# Designing a minibinder against a PadR N-terminal domain-containing protein

How do you cover a protein surface that is oily in some places and charged in others? Our target, a transcription regulator PadR N-terminal domain-containing protein from Alphaproteobacteria, poses that problem. Its helices present aromatic and aliphatic side chains alongside polar ones, and a binder has to negotiate both.

Here is the target: MEPNLVQFKKGVLELCVLALLSRTDSYGYDIASRLSDAIDMGEGTIYPLMRRMQKDGLVSTYFVESSSGPPRKYYTLTETGRRSLEAQRTAWVTFTQAVSTILAPVAKGDTPPHAKDRTGTRNAAATTTDTTGHSPLTVQKPFRNTQP

Our starting minibinder has 74 residues: SPERRRLRRELIRAYRELKKLSDEMDAPEAVKKFLRVIGALIARGGQRDTMSGLLIGSIQILIFLLKEKRRRAQ

Here is the predicted structure of the unmutated complex.
């Protein structure tokens, strides 16, 4: 369990870095700052992650010269990094849709896995109040969030 | 990289487990769509650089949720 959680967390962080860089090349400090602000994690996590991503060929770096200060190290996506972002984003979207489907209340008695192994008796009971939706009624207890 | 090769092996193992469970339960289409996305990634072979713990953890979460749903239906 613990190794899997660490592994998953690193994967999510990696996806976030890829997504940030997909919009524009970024100075390493800015990447760390944005992620720390958005998801409350320390720079001590982000910099090792970016070093690993560079070692794995997902990003590369270059320096931008400055007439008034030291050069800044910028990160940019490689071709491999762009492919990784596209693949992981697609997987993430379909994953979240799958989670939402499994967690959704069974409404209308049609149960998505209605097929063969069961009658829908236990699942057809769309009597739970959190099936909600914005669908019409039959609500035993009113939900204020449903106008439609 | 050695980490990416390990992740690929773990991903294949997790994928097979979820695929089997999905077939046994006739899982929702959204789960089947996710499986097709992962299967395509595995089939490309040369995309080891896209293997990450996010993919494996996502599969493991779905396995847990489907098993929990089946357990409650018993």
């Amino acid at each position: 369990m613990e190794p899997n959680l660490v592994q998953f967390k690193k994967g999510v962080l990696e996806l976030c870095v890829l997504a940030l860089l997909s919009r524009t090349d970024s100075y390493g400090y800015d990447i760390a700052s944005r992620l720390s602000d958005a998801i409350d994690m320390g720079e001590g996590t982000i910099y090792p992650l970016m070093r690993r991503m560079q070692k794995d060929g997902l990003v590369s770096t270059y320096f931008v010269e400055s007439s008034s200060g030291p050069p800044r190290k910028y990160y940019t996506l490689t071709e491999t990094g762009r492919r990784s972002l596209e693949a992981q984003r697609t997987a993430w979207v379909t994953f979240t849709q799958a989670v939402s489907t499994i967690l959704a209340p069974v409404a209308k008695g049609d149960t998505p896995p209605h097929a063969k192994d069961r009658t829908g008796t236990r699942n057809a009971a769309a009597t739970t109040t959190d099936t909600t939706g914005h669908s019409p009624l039959t609500v035993q207890k009113p939900f204020r969030n449903t106008q439609p | 990289s050695p980490e990416r090769r390990r992740l690929r092996r773990e991903l294949i193992r997790a994928y097979r487990e979820l695929k089997k469970l999905s077939d046994e339960m006739d899982a929702p289409e959204a789960v089947k769509k996710f499986l097709r996305v992962i299967g395509a990634l595995i089939a490309r072979g040369g995309q080891r650089d896209t293997m990450s713990g996010l993919l494996i953890g996502s599969i493991q979460i779905l396995i847990f949720l489907l098993k929990e749903k089946r357990r409650r239906a018993q």

Every structure and outcome here is a computed prediction, with no measured affinity behind it.

In the starting model, the binder's first helix forms salt bridges with target E14, R52 and D56. Its second and third helices lie along the target helix bearing A91, F95 and I102, and the third also reaches target F8. A script chooses swaps in the binder, and each trial is compared with the best design so far, which we call the baseline.

Trial 1. We begin with I61K, which is predicted to bind about as well as the baseline. The isoleucine rests against target F8 and F95, while the lysine keeps only F95. Polar links from the binder's N-terminal end disappear, but binder L54 picks up target F8 and binder V37 reaches target T94. These changes may offset one another, and the baseline stays.

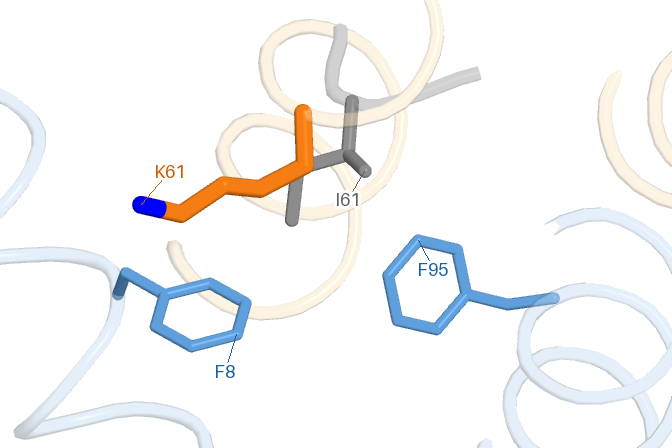
I61K beside target F8 and F95, with the old side chain in gray, the new one in orange and target residues in blue. In every panel, a dashed line is a polar contact in that particular model; the text goes by what most predictions agree on, which may be fewer bonds.

Trial 2. E3K/I38M/L62W is predicted to bind far worse, and the model cannot place the binder reliably. In the baseline, binder E3 pairs with target R52, binder I38 grazes target A91, and binder L62 nestles among target F95, A98 and V99. Tryptophan may be too large there, and lysine may repel the arginine, but we cannot separate these effects. We keep none of the swaps.

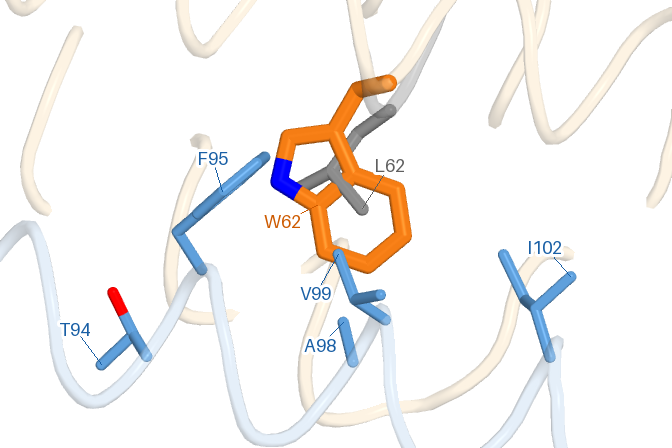
L62W with target T94, F95, A98, V99 and I102.

Trial 3. With L66I, predicted binding is essentially unchanged. Either isomer reaches from the third helix to target I102, and neighboring binder L65 adds a contact with target L103. The position seems to tolerate different branching, but with no clear gain, leucine stays.

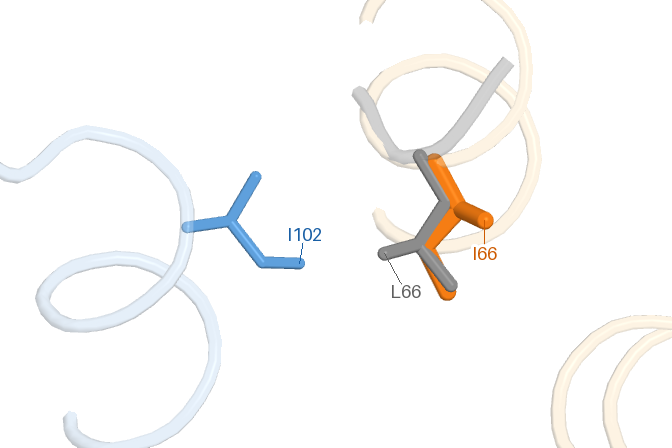
L66I next to target I102.

Trial 4. R48T, in the loop before the third helix, is predicted to bind better. The arginine has no stable partner, whereas threonine hydrogen-bonds to target E14 and rests against target D56. The binder shifts, bringing its T50 against target K10 and its M51 against target A87 and Q88, while its S1, E3 and R4 give up polar links. A short polar side chain may let this loop settle more snugly. This becomes the baseline.

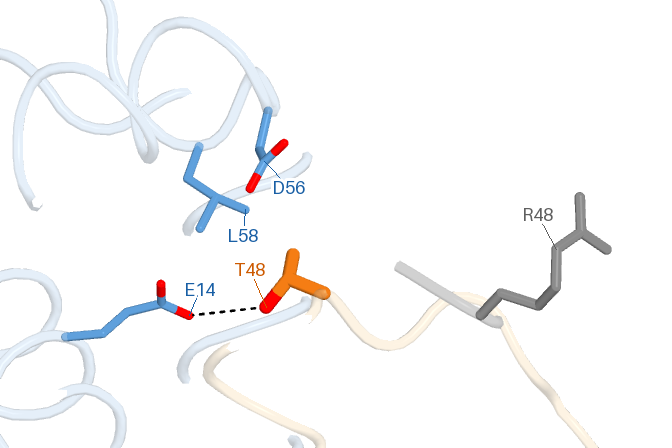
R48T with target E14, D56 and L58, the old binder superimposed on the new pose.

Trial 5. Next comes K33Y/T50R/L62E, predicted to bind far worse. No dependable complex emerges, so we reason from the old contacts: binder K33 lies against target T94, and binder T50 hydrogen-bonds to target E14. Binder L62 faces nonpolar target F95, A98 and V99, where glutamate would have to shed water without a countercharge. That is a plausible cost, though any of the swaps could contribute. All are dropped.

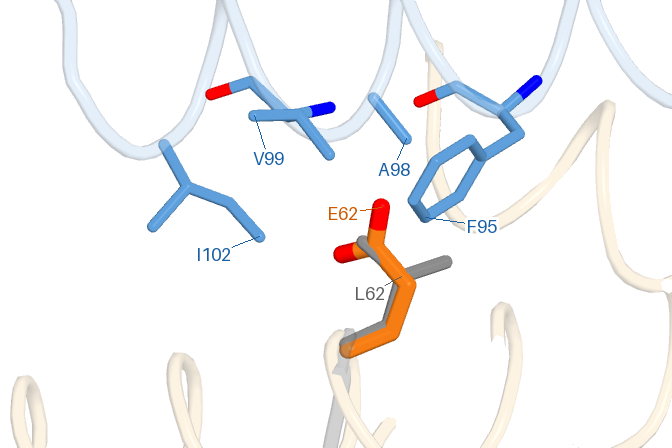
L62E with target F95, A98, V99 and I102, the variant superimposed on the earlier design's pose.

Trial 6. I38M/M51Y/L55R is predicted to bind worse. Binder residue 38 still only brushes target A91, and arginine at 55 loses the leucine's faint contact with that alanine. Tyrosine at 51 keeps target Q88 but loses A87. Thinner coverage of this target helix may be the cause, despite a new contact between binder A30 and target T101. The baseline stands.

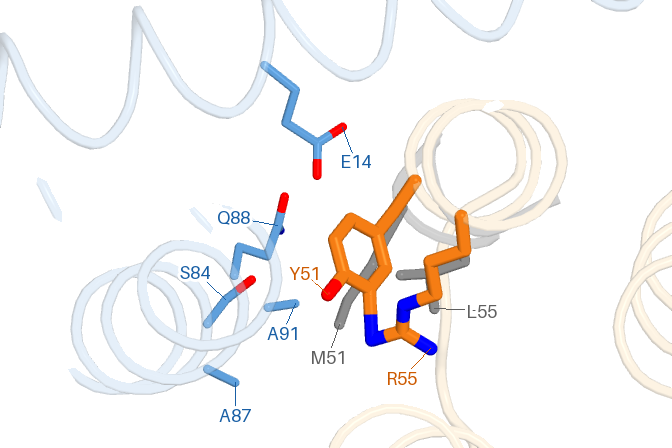
M51Y and L55R with target E14, S84, A87, Q88 and A91.

Trial 7. For V37N/L41I/M51T, the prediction is worse binding. On the second helix, asparagine at 37 keeps target T90 but loses A91, while binder residue 41 remains marginal. Threonine at 51 gains hydrogen bonds to target E14 and Q88 but gives up A87. Polar groups already bond well with water, so the new bonds may not repay the lost nonpolar contact. We set these swaps aside.

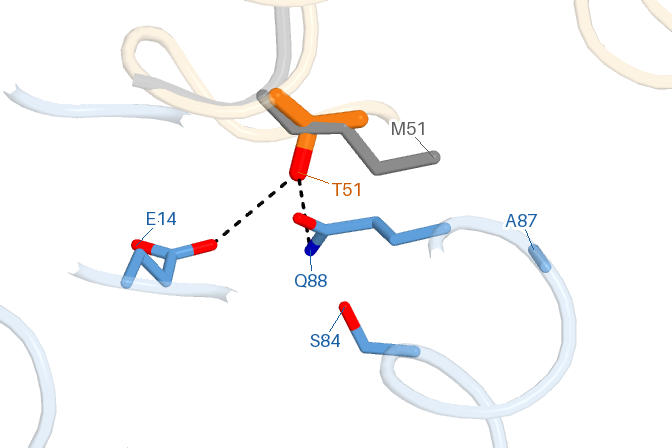
M51T with target E14, S84, A87 and Q88.

Trial 8. L54Y/Q60R/I61R, all on the third helix, is predicted to bind worse. Tyrosine retains the leucine's contacts with target F8, G11, V12 and W92, and arginine at 60 hydrogen-bonds to target N4. Arginine at 61 loses target F8, but lysine did so in trial 1 without evident harm. Binder T48 and T50 also lose their packing against target D56 and K10, respectively. The contacts identify no single culprit, and the baseline remains.

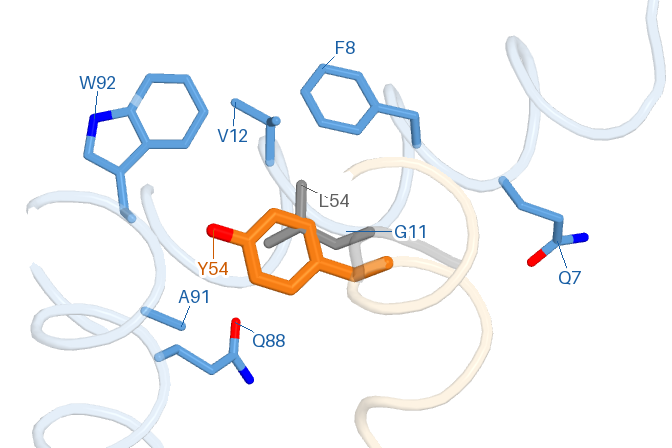
L54Y among target residues including F8, G11, V12 and W92.

Trial 9. E10D/K33P/L55E gives a design predicted to bind far worse, with no trustworthy placement on the target. Beforehand, binder E10 and L55 only skim target N4 and A91, while binder K33 meets target T94. Proline could disrupt the second helix, and glutamate at 55 may bring charge into nonpolar surroundings. Both explanations are inferences, and we discard the set.

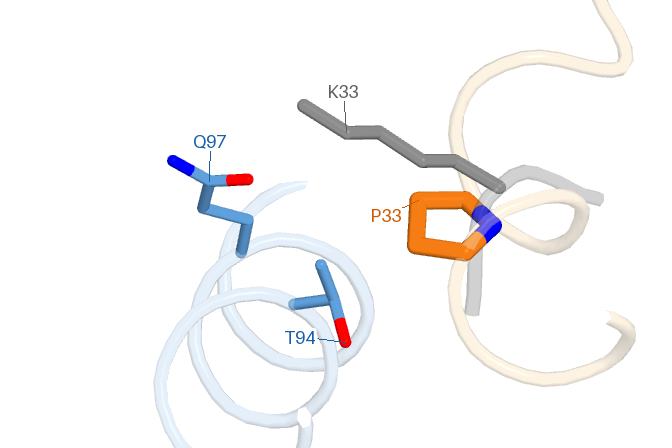
K33P near target T94 and Q97, the variant superimposed on the earlier design's pose.

Trial 10. L55A/I56V/L66E is predicted to bind worse. The smaller side chains at 55 and 56 lose light contacts with target A91 and N4, and binder M51 loses target A87. Glutamate at 66 still reaches target I102, but offers a charged group to a hydrocarbon surface. Either the lost contacts or that mismatch could matter. Nothing carries forward.

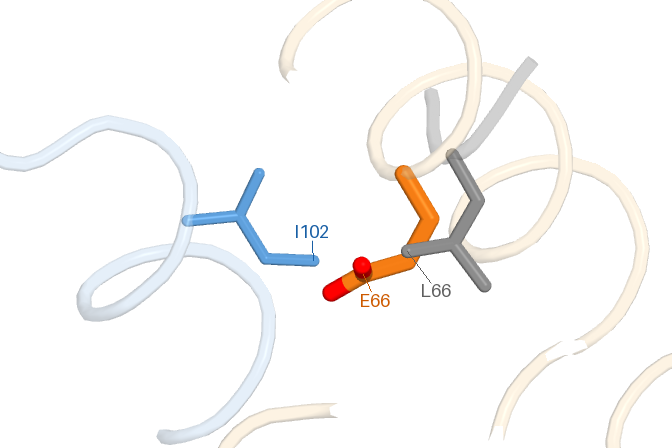
L66E next to target I102.

Trial 11. With D49E/L54F/S58Q, the design is predicted to bind better. Phenylalanine at 54 meets the same target residues as leucine: F8, G11, V12 and W92. Because glycine has no side chain, there may be room here that a ring fills more fully. Glutamine at 58 keeps target F95 and adds F8, residue 49 still grazes target Q7, and binder L41 settles against target A87. The credit belongs to the set, which becomes the baseline.

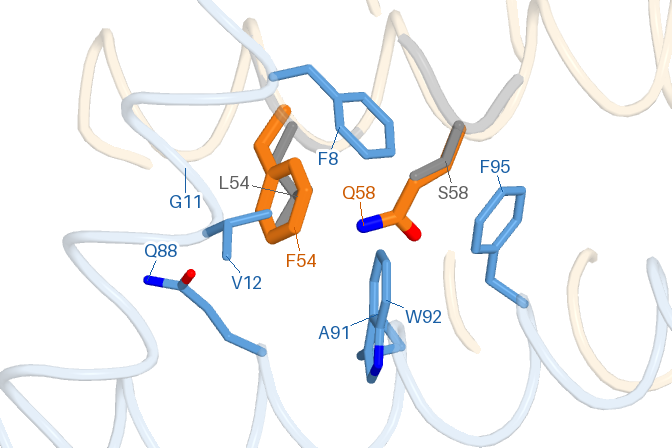
L54F and S58Q among target residues including F8, G11, V12, W92 and F95.

Trial 12. E3R/G46N/K67E leaves predicted binding about where it was. Binder positions 46 and 67 have no lasting contact with the target before or after, and arginine at 3 gains only a glancing approach to target E2 and Q7. Little changes at the interface, and we keep the baseline.

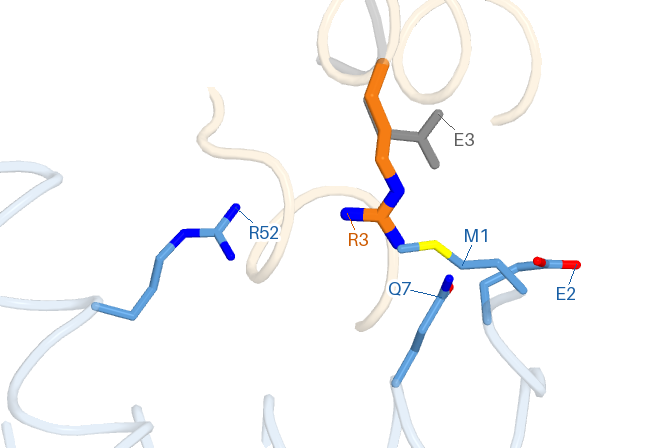
E3R with target M1, E2, Q7 and R52.

Trial 13. E3R/G46N/F64R is predicted to bind better. Binder residues 3 and 46 make no steady contact, but on the third helix, arginine at 64 replaces an unengaged phenylalanine and forms a salt bridge with target E2. Binder F54 also gains target L15, while binder Q58 loses target F8. Since the other two swaps brought no gain alongside K67E in trial 12, F64R is the likely cause. All three enter the baseline.

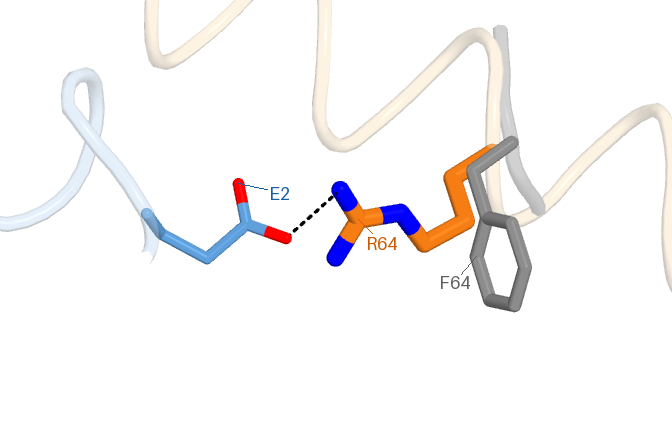
F64R beside target E2.

Trial 14. Now take M51E/F54L/R64F, which is predicted to bind worse. Restoring phenylalanine at 64 removes the salt bridge to target E2, and leucine at 54 loses target V12 and L15. Glutamate at 51 hydrogen-bonds to target S84 but sits near the negative charge of target E14. Each swap carries a plausible penalty, and none is retained.

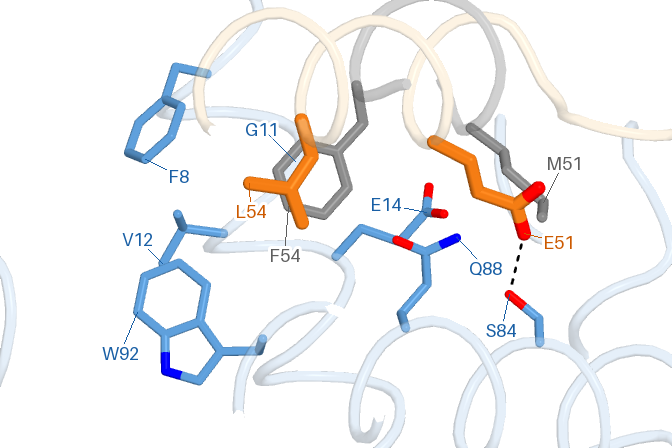
F54L and M51E with target F8, G11, V12, E14, S84, Q88 and W92.

Trial 15. F34L/R44E/Q58R is predicted to bind far worse. Leucine at 34 still meets target T94 and F95, and glutamate at 44 loses only a slight contact with target A87. Arginine at 58 extends beyond target F95 to F8 and W92. The contacts alone do not explain so large a drop, though burying a charge or losing the ring at 34 might. The baseline holds.

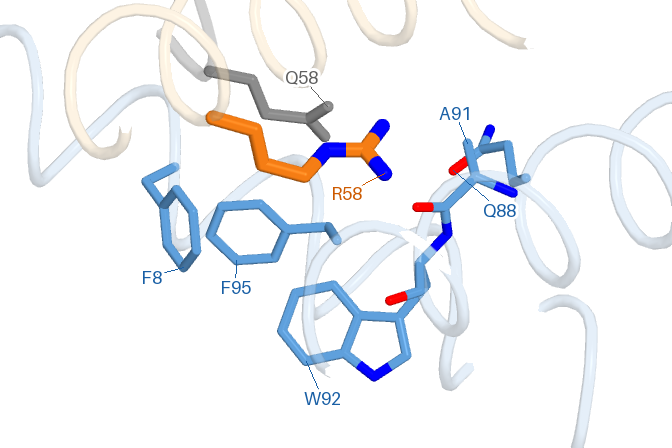
Q58R with target F8, Q88, A91, W92 and F95.

Trial 16. F34R on its own is predicted to bind far worse. Arginine preserves the contacts with target T94 and F95, adds A91, and even hydrogen-bonds to target T94 and the A91 backbone. Those bonds probably cannot compensate for replacing an aromatic ring with a charge on this largely nonpolar surface. Phenylalanine stays.

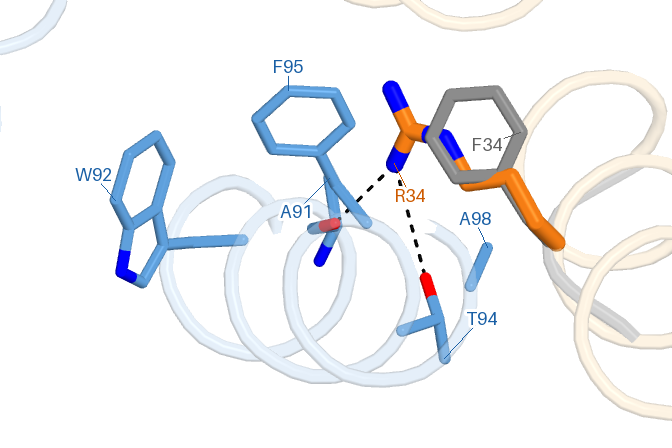
F34R with target A91, W92, T94, F95 and A98, the old binder superimposed on the new pose.

The best design is therefore the one from trial 13, carrying E3R/G46N/R48T/D49E/L54F/S58Q/F64R. It is predicted to bind far better than the start, and its interface is modelled with confidence.

Here is its sequence: SPRRRRLRRELIRAYRELKKLSDEMDAPEAVKKFLRVIGALIARGNQTETMSGFLIGQIQILIRLLKEKRRRAQ

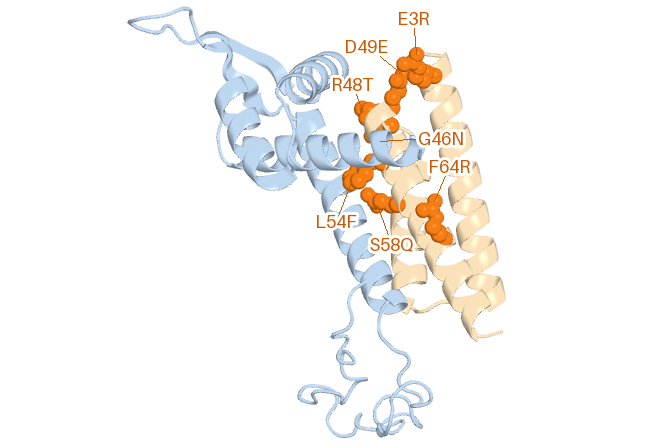
The final complex, with the target in pale blue, the binder in pale orange and side chains that differ from the start as orange spheres.

So what does this target want? The predictions favor a nonpolar core, with binder F34, I61, L62, L65 and L66 covering the target helix from T94 to I102. The evidence is clearest at 34, where arginine alone is very costly, while 61 tolerates lysine and 66 tolerates isoleucine. Phenylalanine is favored at binder 54, over target G11 and W92, although it is never tested alone.

Around that core, the predictions favor well-placed polar groups: threonine at binder 48 near target E14 and D56, and arginine at binder 64 opposite target E2. In the final model, binder E49 also pairs with target R52, and binder M51 and Q58 lie against target Q88 and F95, respectively.

Above all, the predictions argue against trading the ring at binder 34 for a charge. More tentatively, because these swaps come in groups, they disfavor bulk or charge at 62, charge at 55, 58 or 66, an acid at 51, and proline within the binder's second helix. Extra hydrogen bonds do not appear to make up for a poorly matched core.